A lysine flanked by two methionines marks this site on the target, a domain of the bacterial 2-oxoglutarate carboxylase large subunit. In biotin-dependent carboxylases, the lysine of this motif carries the biotin.

Target sequence: MSEIIVAPMPGKVIKILVNVGDQVKEDDEIMILEAMKMENSIFCTATGPIQEIRIKEGDSVNTDQALFVLG

Starting antibody Fv: VH: EVQLVQSGAEVKKPGASVKVSCKASGYTFTDYPMHWVRQAPGQGLEWIGGINPLYGVTYYRRKFQGRVTMTADTSTSTVYMELSSLRSEDTAVYYCARWGEGDGEIIEAFEYWGQGTLVTVSS VL: DVQVTQSPSSLSASVGDRVTITCRSSQSLLSLLGYNRLSWYLHKPGKAPQLLIYDASNRLSGVPDRFSGSGSGTDFTLTISSLQPEDFATYYCLQSRTTRGTFGQGTKVEIK

Backbone model:
């Protein structure tokens, strides 16, 4: 079963904290998004390996844009 | 000047819900997240959650997920916290607190707090 | 979640004493911008909490200079250099390196 982690708000990707193949748990911090001039944690909403990372550091993202696919 | 004014004290029975309001003034409401913190009698401060009022994004402490809902009304500059399925251990003073910078300086902390709202849950 | 532990849970002191309170985090609180995301609060019954120190060591404007914060990474200290009668209160640290903040359990400073 795959899970998709989406952006909760618009912002700029400033750090991706995980790599493809990493095993993550629900509530792990997996990315930091700049929004409203603040660092915003993006927490994982599921447990499993990171299958795909669909964004890169420096990207602008929109609400509900897919960021990570878990396998 | 920044002011956070909360709704008045509430007395509730177990199993009921409570909705506490926090009206903000003196700043641009949508520029700053608003958080809720409580203190039960004899206990420490406990972070409940927060809301980004511009986007409606919420973050809740896990133990409250499923029982708490935070909303923002930008037309009235008011944040609401609703806590459902109340138990006696939810008796506490509930505070709203604004996150973010004060005038002229970036402050990543809770600089401004509401006056607190006592919620009493008793049979 | 980031765990934060304060020490001691309580202490008794006299006016004029130097008081030291520690806060230890389960993970580093250093942000990508190089700030230690830890703040200190004073809380008295019947009043809202009051911010004292942000980013580990920055004293909020209007807070007396007897309050100071230090530390980095996982270990942080609040020091009150000469305790005053109005300083008897409970003190809390808050980690905010993540969006889901965590308060320490508090340190009650009582009159001896």
């Amino acid at each position: 079963m795959s899970e998709i982690i989406v952006a909760p708000m618009p912002g700029k990707v400033i750090k991706i904290l995980v790599n493809v193949g990493d095993q993550v748990k629900e509530d792990d911090e997996i990315m930091i998004l700049e929004a409203m001039k603040m660092e915003n944690s993006i927490f994982c909403t599921a447990t499993g390996p990171i299958q795909e990372i669909r964004i890169k550091e420096g990207d602008s993202v929109n609400t509900d844009q897919a960021l990570f696919v878990l396998g | 000047e920044v002011q956070l004014v909360q709704s008045g004290a509430e007395v509730k029975k177990p199993g009921a819900s409570v909705k506490v309001s926090c009206k903000a003034s003196g700043y641009t409401f949508t520029d700053y997240p608003m958080h809720w913190v409580r203190q039960a009698p004899g206990q420490g401060l406990e972070w409940i959650g927060g809301i980004n009022p511009l986007y409606g994004v919420t973050y809740y402490r896990r133990k409250f997920q499923g029982r708490v809902t935070m909303t923002a009304d930008t037309s009235t500059s008011t944040v609401y916290m609703e806590l459902s399925s109340l138990r006696s251990e939810d008796t506490a003073v509930y505070y709203c607190a604004r996150w973010g910078e004060g005038d002229g300086e970036i402050i990543e902390a809770f600089e401004y707090w509401g006056q607190g709202t006592l919620v009493t849950v008793s049979s | 979640d980031v765990q934060v532990t304060q020490s001691p849970s309580s202490l008794s002191a006299s006016v004029g004493d130097r008081v030291t309170i520690t806060c230890r985090s389960s993970q580093s609180l250093l942000s990508l911008l190089g700030y230690n995301r830890l703040s200190w609060y004073l809380h008295k019954p019947g009043k809202a909490p009051q911010l004292l120190i942000y980013d580990a060591s920055n004293r909020l404007s209007g807070v007396p200079d007897r309050f100071s914060g230090s530390g980095s990474g996982t270990d942080f200290t609040l020091t009150i250099s000469s305790l005053q009668p109005e300083d008897f209160a409970t003190y809390y640290c808050l980690q905010s390196r993540t969006t889901r903040g965590t308060f320490g359990q508090g340190t009650k400073v009582e009159i001896k």

Residues are numbered sequentially along each chain, not by an antibody scheme. Nothing here is measured: the structures are predicted, and each binding change reflects how the model scores that variant's interface. Every design is one mutation away from the parent sequence, meaning the best so far.

## Light-chain Leu33→Asn

In CDR-L1, light-chain Leu33 rests against target Glu39 and hydrogen-bonds to it through its own backbone. What happens with a polar asparagine here?

Result: The mutation is predicted to be neutral and is not kept. Asn33 only grazes Glu39, which suggests that the leucine's contact is worth little.

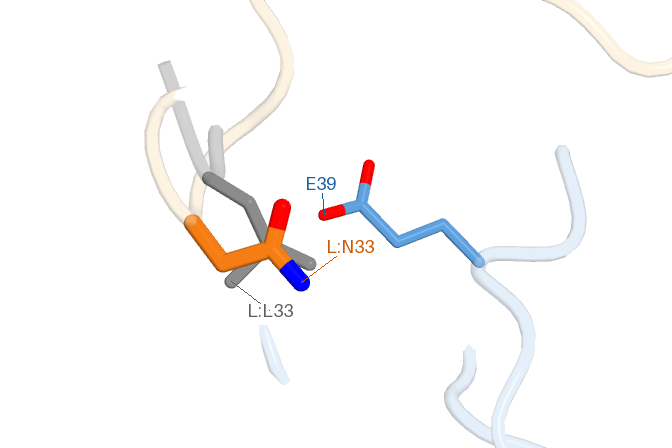
Light-chain Leu33→Asn beside target Glu39, with the old side chain gray, the new one orange and the target blue. Throughout, dashed lines are the polar contacts of just the one model drawn; some don't hold up in repeat predictions, and the text doesn't count them.

## Heavy-chain Tyr55→Trp

Heavy-chain Tyr55, in CDR-H2, covers a nonpolar patch formed by target Met9, Pro10 and Met36. How does a larger ring fare?

Result: Predicted binding is about the same, so tyrosine stays. Tryptophan meets the same residues, and its extra area apparently adds nothing.

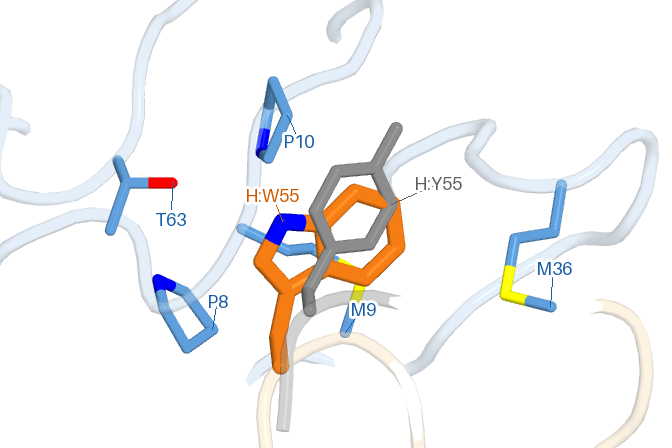
Heavy-chain Tyr55→Trp with target Pro8, Met9, Pro10, Met36 and Thr63.

## Light-chain Thr99→Leu

Light-chain Thr99, in CDR-L3, uses both backbone and hydroxyl to hydrogen-bond with Ser41 on a target strand. What does leucine do in its place?

Result: The modelled interaction gets weaker. The variant cannot be placed reliably on the target, but losing the hydroxyl and adding bulk are plausible causes.

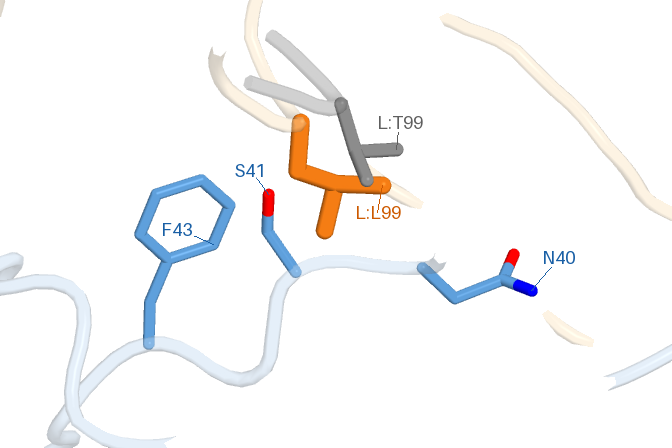
Light-chain Thr99→Leu laid onto the parent's pose, near target Asn40, Ser41 and Phe43.

## Heavy-chain Val57→Ile

Heavy-chain Val57, in CDR-H2, sits against Pro8 and Met9 of a target loop. Does the one extra carbon of isoleucine matter?

Result: This design is inferior by the score. Its pose is uncertain, so we can only infer that there is little room beside the loop.

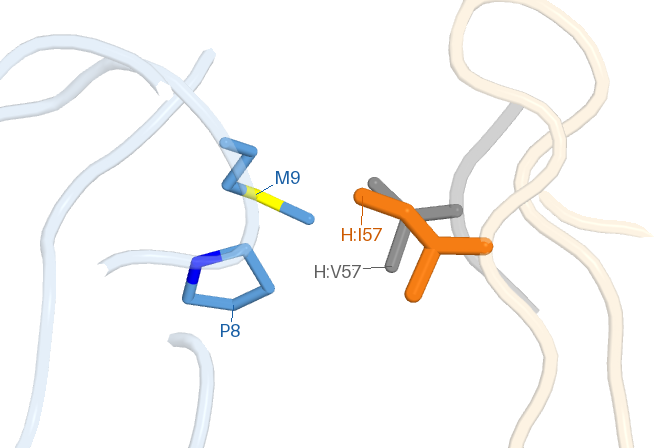
Heavy-chain Val57→Ile with target Pro8 and Met9.

## Light-chain Leu33→Lys

Return to light-chain Leu33, lying against target Glu39. What if it becomes a positively charged lysine?

Result: Predicted binding is stronger, and Lys33 enters the parent sequence. It only brushes target Lys37 and Glu39, while light-chain Leu32 gains contact with Glu39. These light touches hardly explain the gain. Since uncharged asparagine makes no difference, attraction to nearby acidic target residues is a reasonable guess.

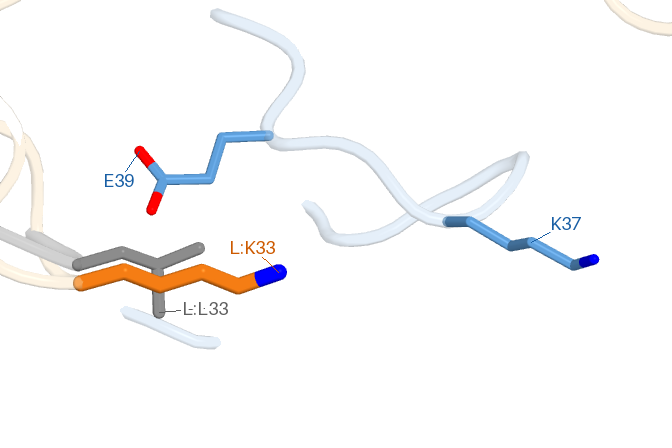
Light-chain Leu33→Lys with target Lys37 and Glu39.

## Heavy-chain Val57→Phe

Aromatic rings often pair with proline and methionine, and heavy-chain Val57 touches target Pro8 and Met9. How does phenylalanine do here?

Result: The design is predicted to bind more weakly, and the model settles on no dependable arrangement. Both larger replacements lose to valine, pointing to a size limit.

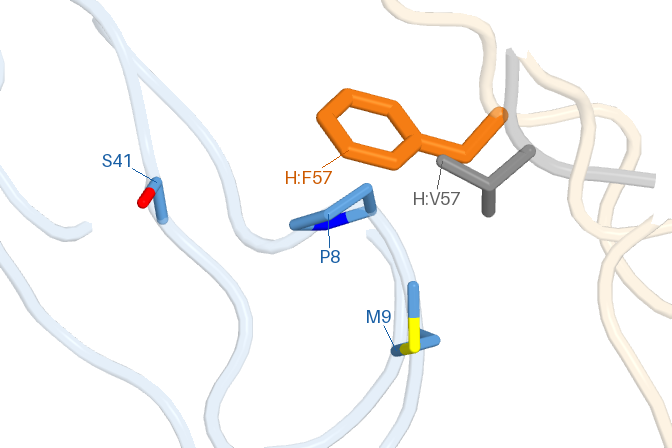
Heavy-chain Val57→Phe with target Pro8, Met9 and Ser41.

## Light-chain Arg100→Val

Light-chain Arg100, in CDR-L3, forms a salt bridge with target Asp27 and leans on both it and Phe43. What follows from a short, nonpolar valine?

Result: The mutation is predicted to be strongly deleterious. No trustworthy pose emerges, but valine cannot form the salt bridge and probably falls short of Phe43.

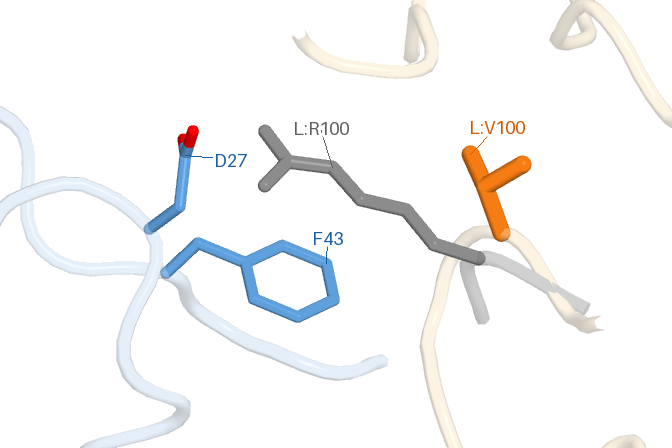
Light-chain Arg100→Val laid onto the parent's pose, near target Asp27 and Phe43.

## Light-chain Leu32→Glu

Light-chain Leu32, in CDR-L1, contacts target Ile14, Lys15, Ile32 and Glu39, and its backbone hydrogen-bonds to Glu39. How does this mixed surface receive a glutamate?

Result: The modelled interaction gets stronger, and the mutation is carried forward. The glutamate keeps the backbone bond and the contacts with Ile14 and Lys15, giving up the other packing. Its charge may complement target Lys15, although no salt bridge appears.

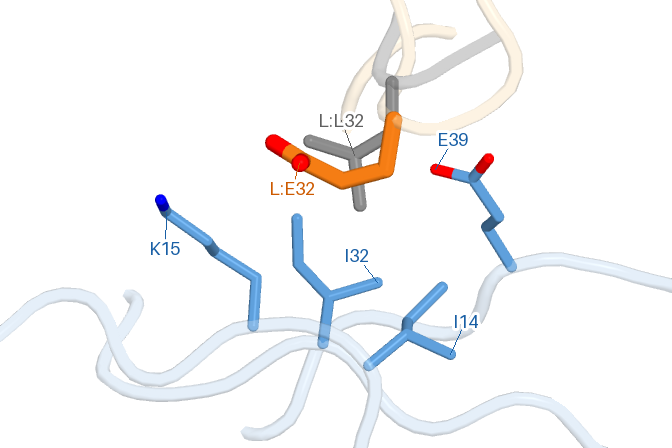
Light-chain Leu32→Glu with target Ile14, Lys15, Ile32 and Glu39.

## Heavy-chain Asn52→Ile

Heavy-chain Asn52, in CDR-H2, lies against target Met36. What comes of trading its amide for the branched hydrocarbon of isoleucine?

Result: This design is predicted to bind far more tightly and becomes the parent sequence. Ile52 reaches target Met9 as well as Met36. It probably buries these greasy side chains without the cost of stripping water from an amide.

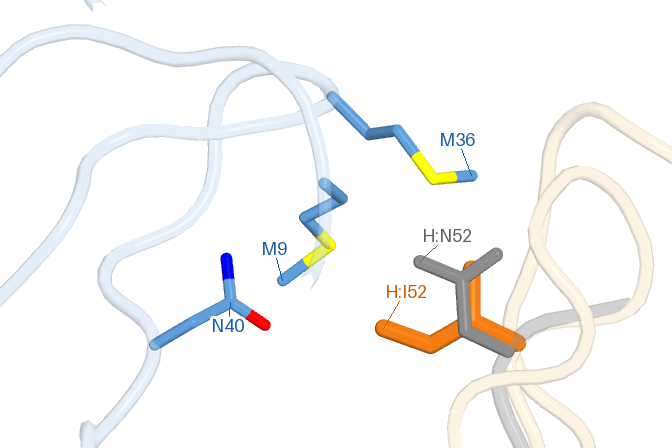
Heavy-chain Asn52→Ile with target Met9, Met36 and Asn40.

## Heavy-chain Tyr55→Leu

Heavy-chain Tyr55 still spans target Met9, Pro10 and Met36. What about leucine, hydrophobic but without a ring?

Result: Predicted binding is weaker. Leu55 retains only Met9, and light-chain Ser31 loses its hydrogen bond to target Glu39. Leucine seems too small to cover the patch.

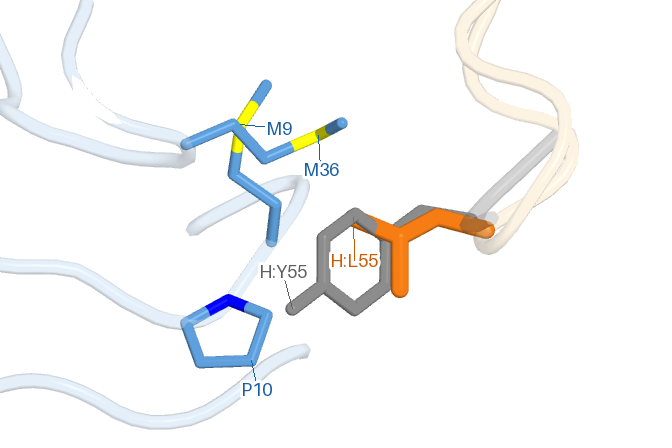
Heavy-chain Tyr55→Leu with target Met9, Pro10 and Met36.

## Heavy-chain Tyr55→Phe

Now suppose heavy-chain Tyr55, on that same patch, becomes phenylalanine. Does removing only the hydroxyl change anything?

Result: The modelled interaction holds steady, and the parent keeps tyrosine. Phe55 preserves the contacts with target Met9, Pro10 and Met36, so the ring appears to do the work.

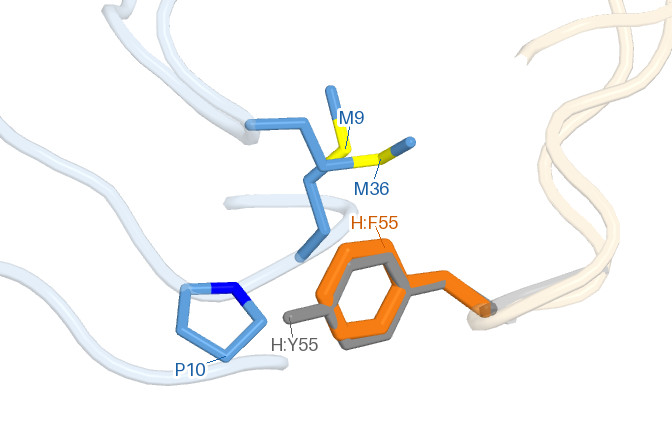
Heavy-chain Tyr55→Phe with target Met9, Pro10 and Met36.

## Light-chain Thr98→Val

Light-chain Thr98, in CDR-L3, makes only glancing contact with target Glu29 and Ser41. What do we expect from valine, similar in shape but nonpolar?

Result: The two are about level by the score, and threonine stays. Val98 settles against target Phe43, but the new contact brings no evident advantage.

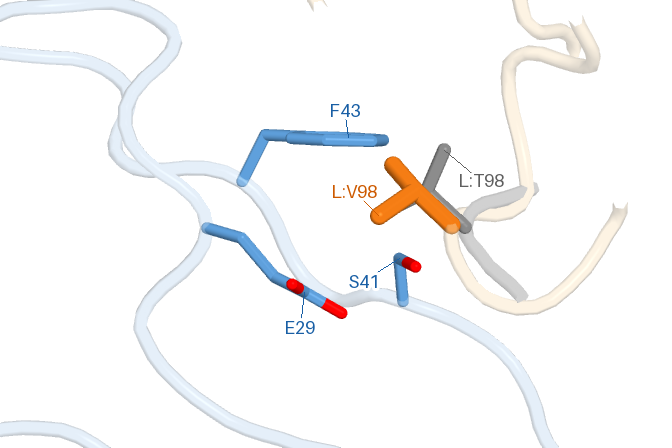
Light-chain Thr98→Val with target Glu29, Ser41 and Phe43.

## Light-chain Thr99→Tyr

Light-chain Thr99 is hydrogen-bonded to target Ser41. How does tyrosine, which also carries a hydroxyl, compare?

Result: The mutation is predicted to be deleterious. Tyr99 loses those bonds and merely skims target Glu39, Asn40 and Ser41. Heavy-chain Ile106 replaces heavy-chain Glu108 against target Met38, and heavy-chain Val57 leaves target Met9. Taken with leucine, this suggests that the position needs a compact residue with its hydroxyl near the backbone.

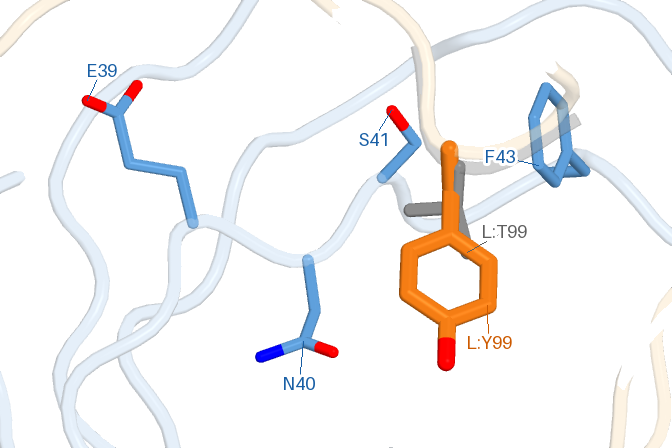
Light-chain Thr99→Tyr with target Glu39, Asn40, Ser41 and Phe43.

## Heavy-chain Thr30→Ala

Heavy-chain Thr30, in CDR-H1, is just within reach of target Met36. What does trimming it to alanine do?

Result: Predicted binding hardly moves, and the parent stands. Ala30 has no lasting target contact, as suits a peripheral position. Elsewhere, heavy-chain Trp99 and Ile106 take over from Glu108 against target Met38, and heavy-chain Val57 loses target Met9, apparently with no net effect.

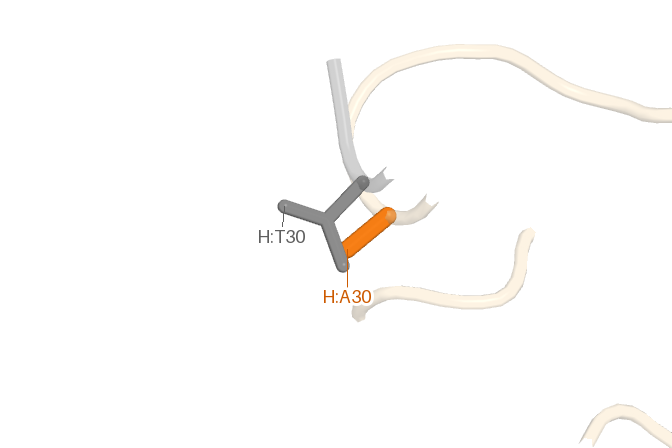
Heavy-chain Thr30→Ala, with no target residue close enough to draw.

## Heavy-chain Tyr55→Asp

Consider heavy-chain Tyr55 again, over target Met9, Pro10 and Met36. What happens with a small, charged aspartate?

Result: The modelled interaction gets much weaker. Asp55 scarcely reaches Met9 and Pro10 and loses Met36. It probably costs more than leucine because it both uncovers the patch and puts a charge beside nonpolar groups.

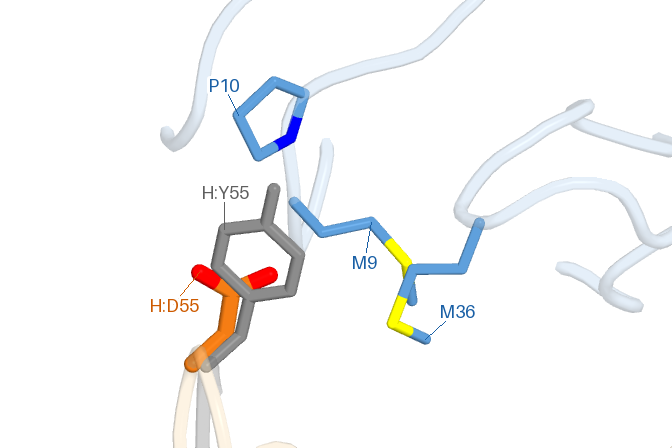
Heavy-chain Tyr55→Asp with target Met9, Pro10 and Met36.

## Light-chain Thr98→Ser

Light-chain Thr98 sits at the fringe of target Glu29 and Ser41. What if serine keeps its hydroxyl and drops its methyl?

Result: The change is predicted to be neutral and is not adopted. Ser98 lightly touches target Ser41 and Phe43. Given the valine result, neither group seems important.

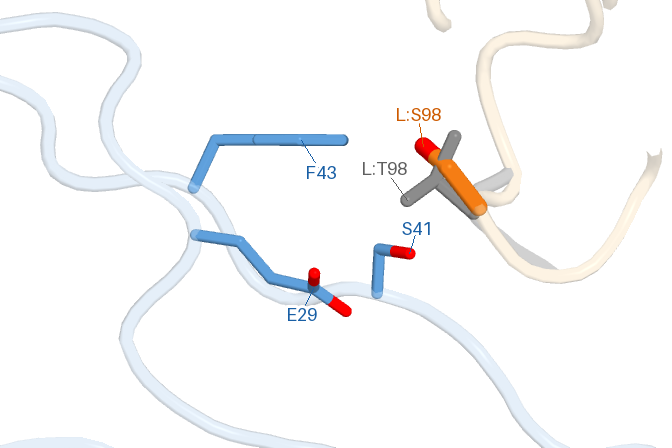
Light-chain Thr98→Ser with target Glu29, Ser41 and Phe43.

## Light-chain Arg100→Glu

Light-chain Arg100 pairs with target Asp27 and rests on Phe43. What is the effect of reversing its charge with glutamate?

Result: The design is far inferior by the score, and its placement is unreliable. Repulsion from Asp27 may contribute, but uncharged valine also fares very poorly, so losing arginine's charge and reach is the likely common cause.

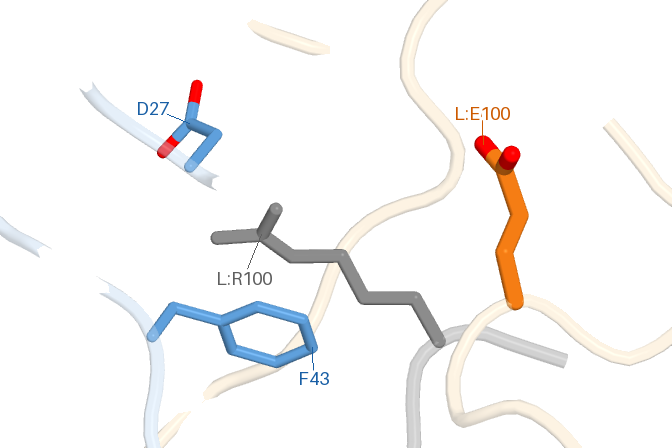
Light-chain Arg100→Glu with target Asp27 and Phe43.

## What does this target want?

The best design of the series carries light-chain Leu32→Glu + light-chain Leu33→Lys + heavy-chain Asn52→Ile. It is predicted to bind far more tightly than the start, and its interface is modelled with confidence.

Final sequence: VH: EVQLVQSGAEVKKPGASVKVSCKASGYTFTDYPMHWVRQAPGQGLEWIGGIIPLYGVTYYRRKFQGRVTMTADTSTSTVYMELSSLRSEDTAVYYCARWGEGDGEIIEAFEYWGQGTLVTVSS VL: DVQVTQSPSSLSASVGDRVTITCRSSQSLLSEKGYNRLSWYLHKPGKAPQLLIYDASNRLSGVPDRFSGSGSGTDFTLTISSLQPEDFATYYCLQSRTTRGTFGQGTKVEIK

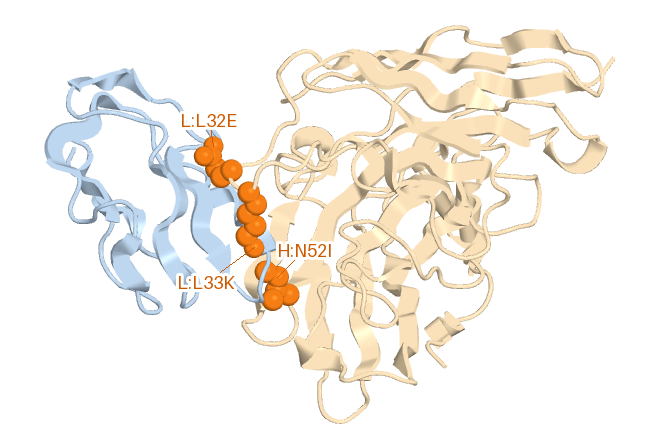
The final complex, with the target pale blue, the binder pale orange and the mutated side chains as orange spheres.

Over the target's methionine-rich loops, the predictions favor nonpolar side chains of well-matched size. On the heavy chain, that means isoleucine at 52 against target Met9 and Met36, an aromatic ring at 55 across these and Pro10, and a compact valine at 57 beside target Pro8.

Along the polar part of the site, they favor complementary charges and short-range hydrogen bonds: light-chain Arg100 for target Asp27, light-chain Thr99 for target Ser41, and light-chain Glu32 near target Lys15. In the final model, light-chain Lys33 forms a salt bridge with target Glu34 and hydrogen-bonds to target Glu39 and the Lys37 backbone, which supports a positive charge there. Heavy-chain Arg62 and light-chain Arg97 also pair with target Asp27 and Glu29, respectively, though no design tests them.

Heavy-chain position 30 and light-chain position 98 tolerate the small substitutions tried. The predictions argue against removing the ring at heavy-chain 55, especially for an acid, enlarging heavy-chain 57, putting a bulky residue at light-chain 99, or giving up the arginine at light-chain 100.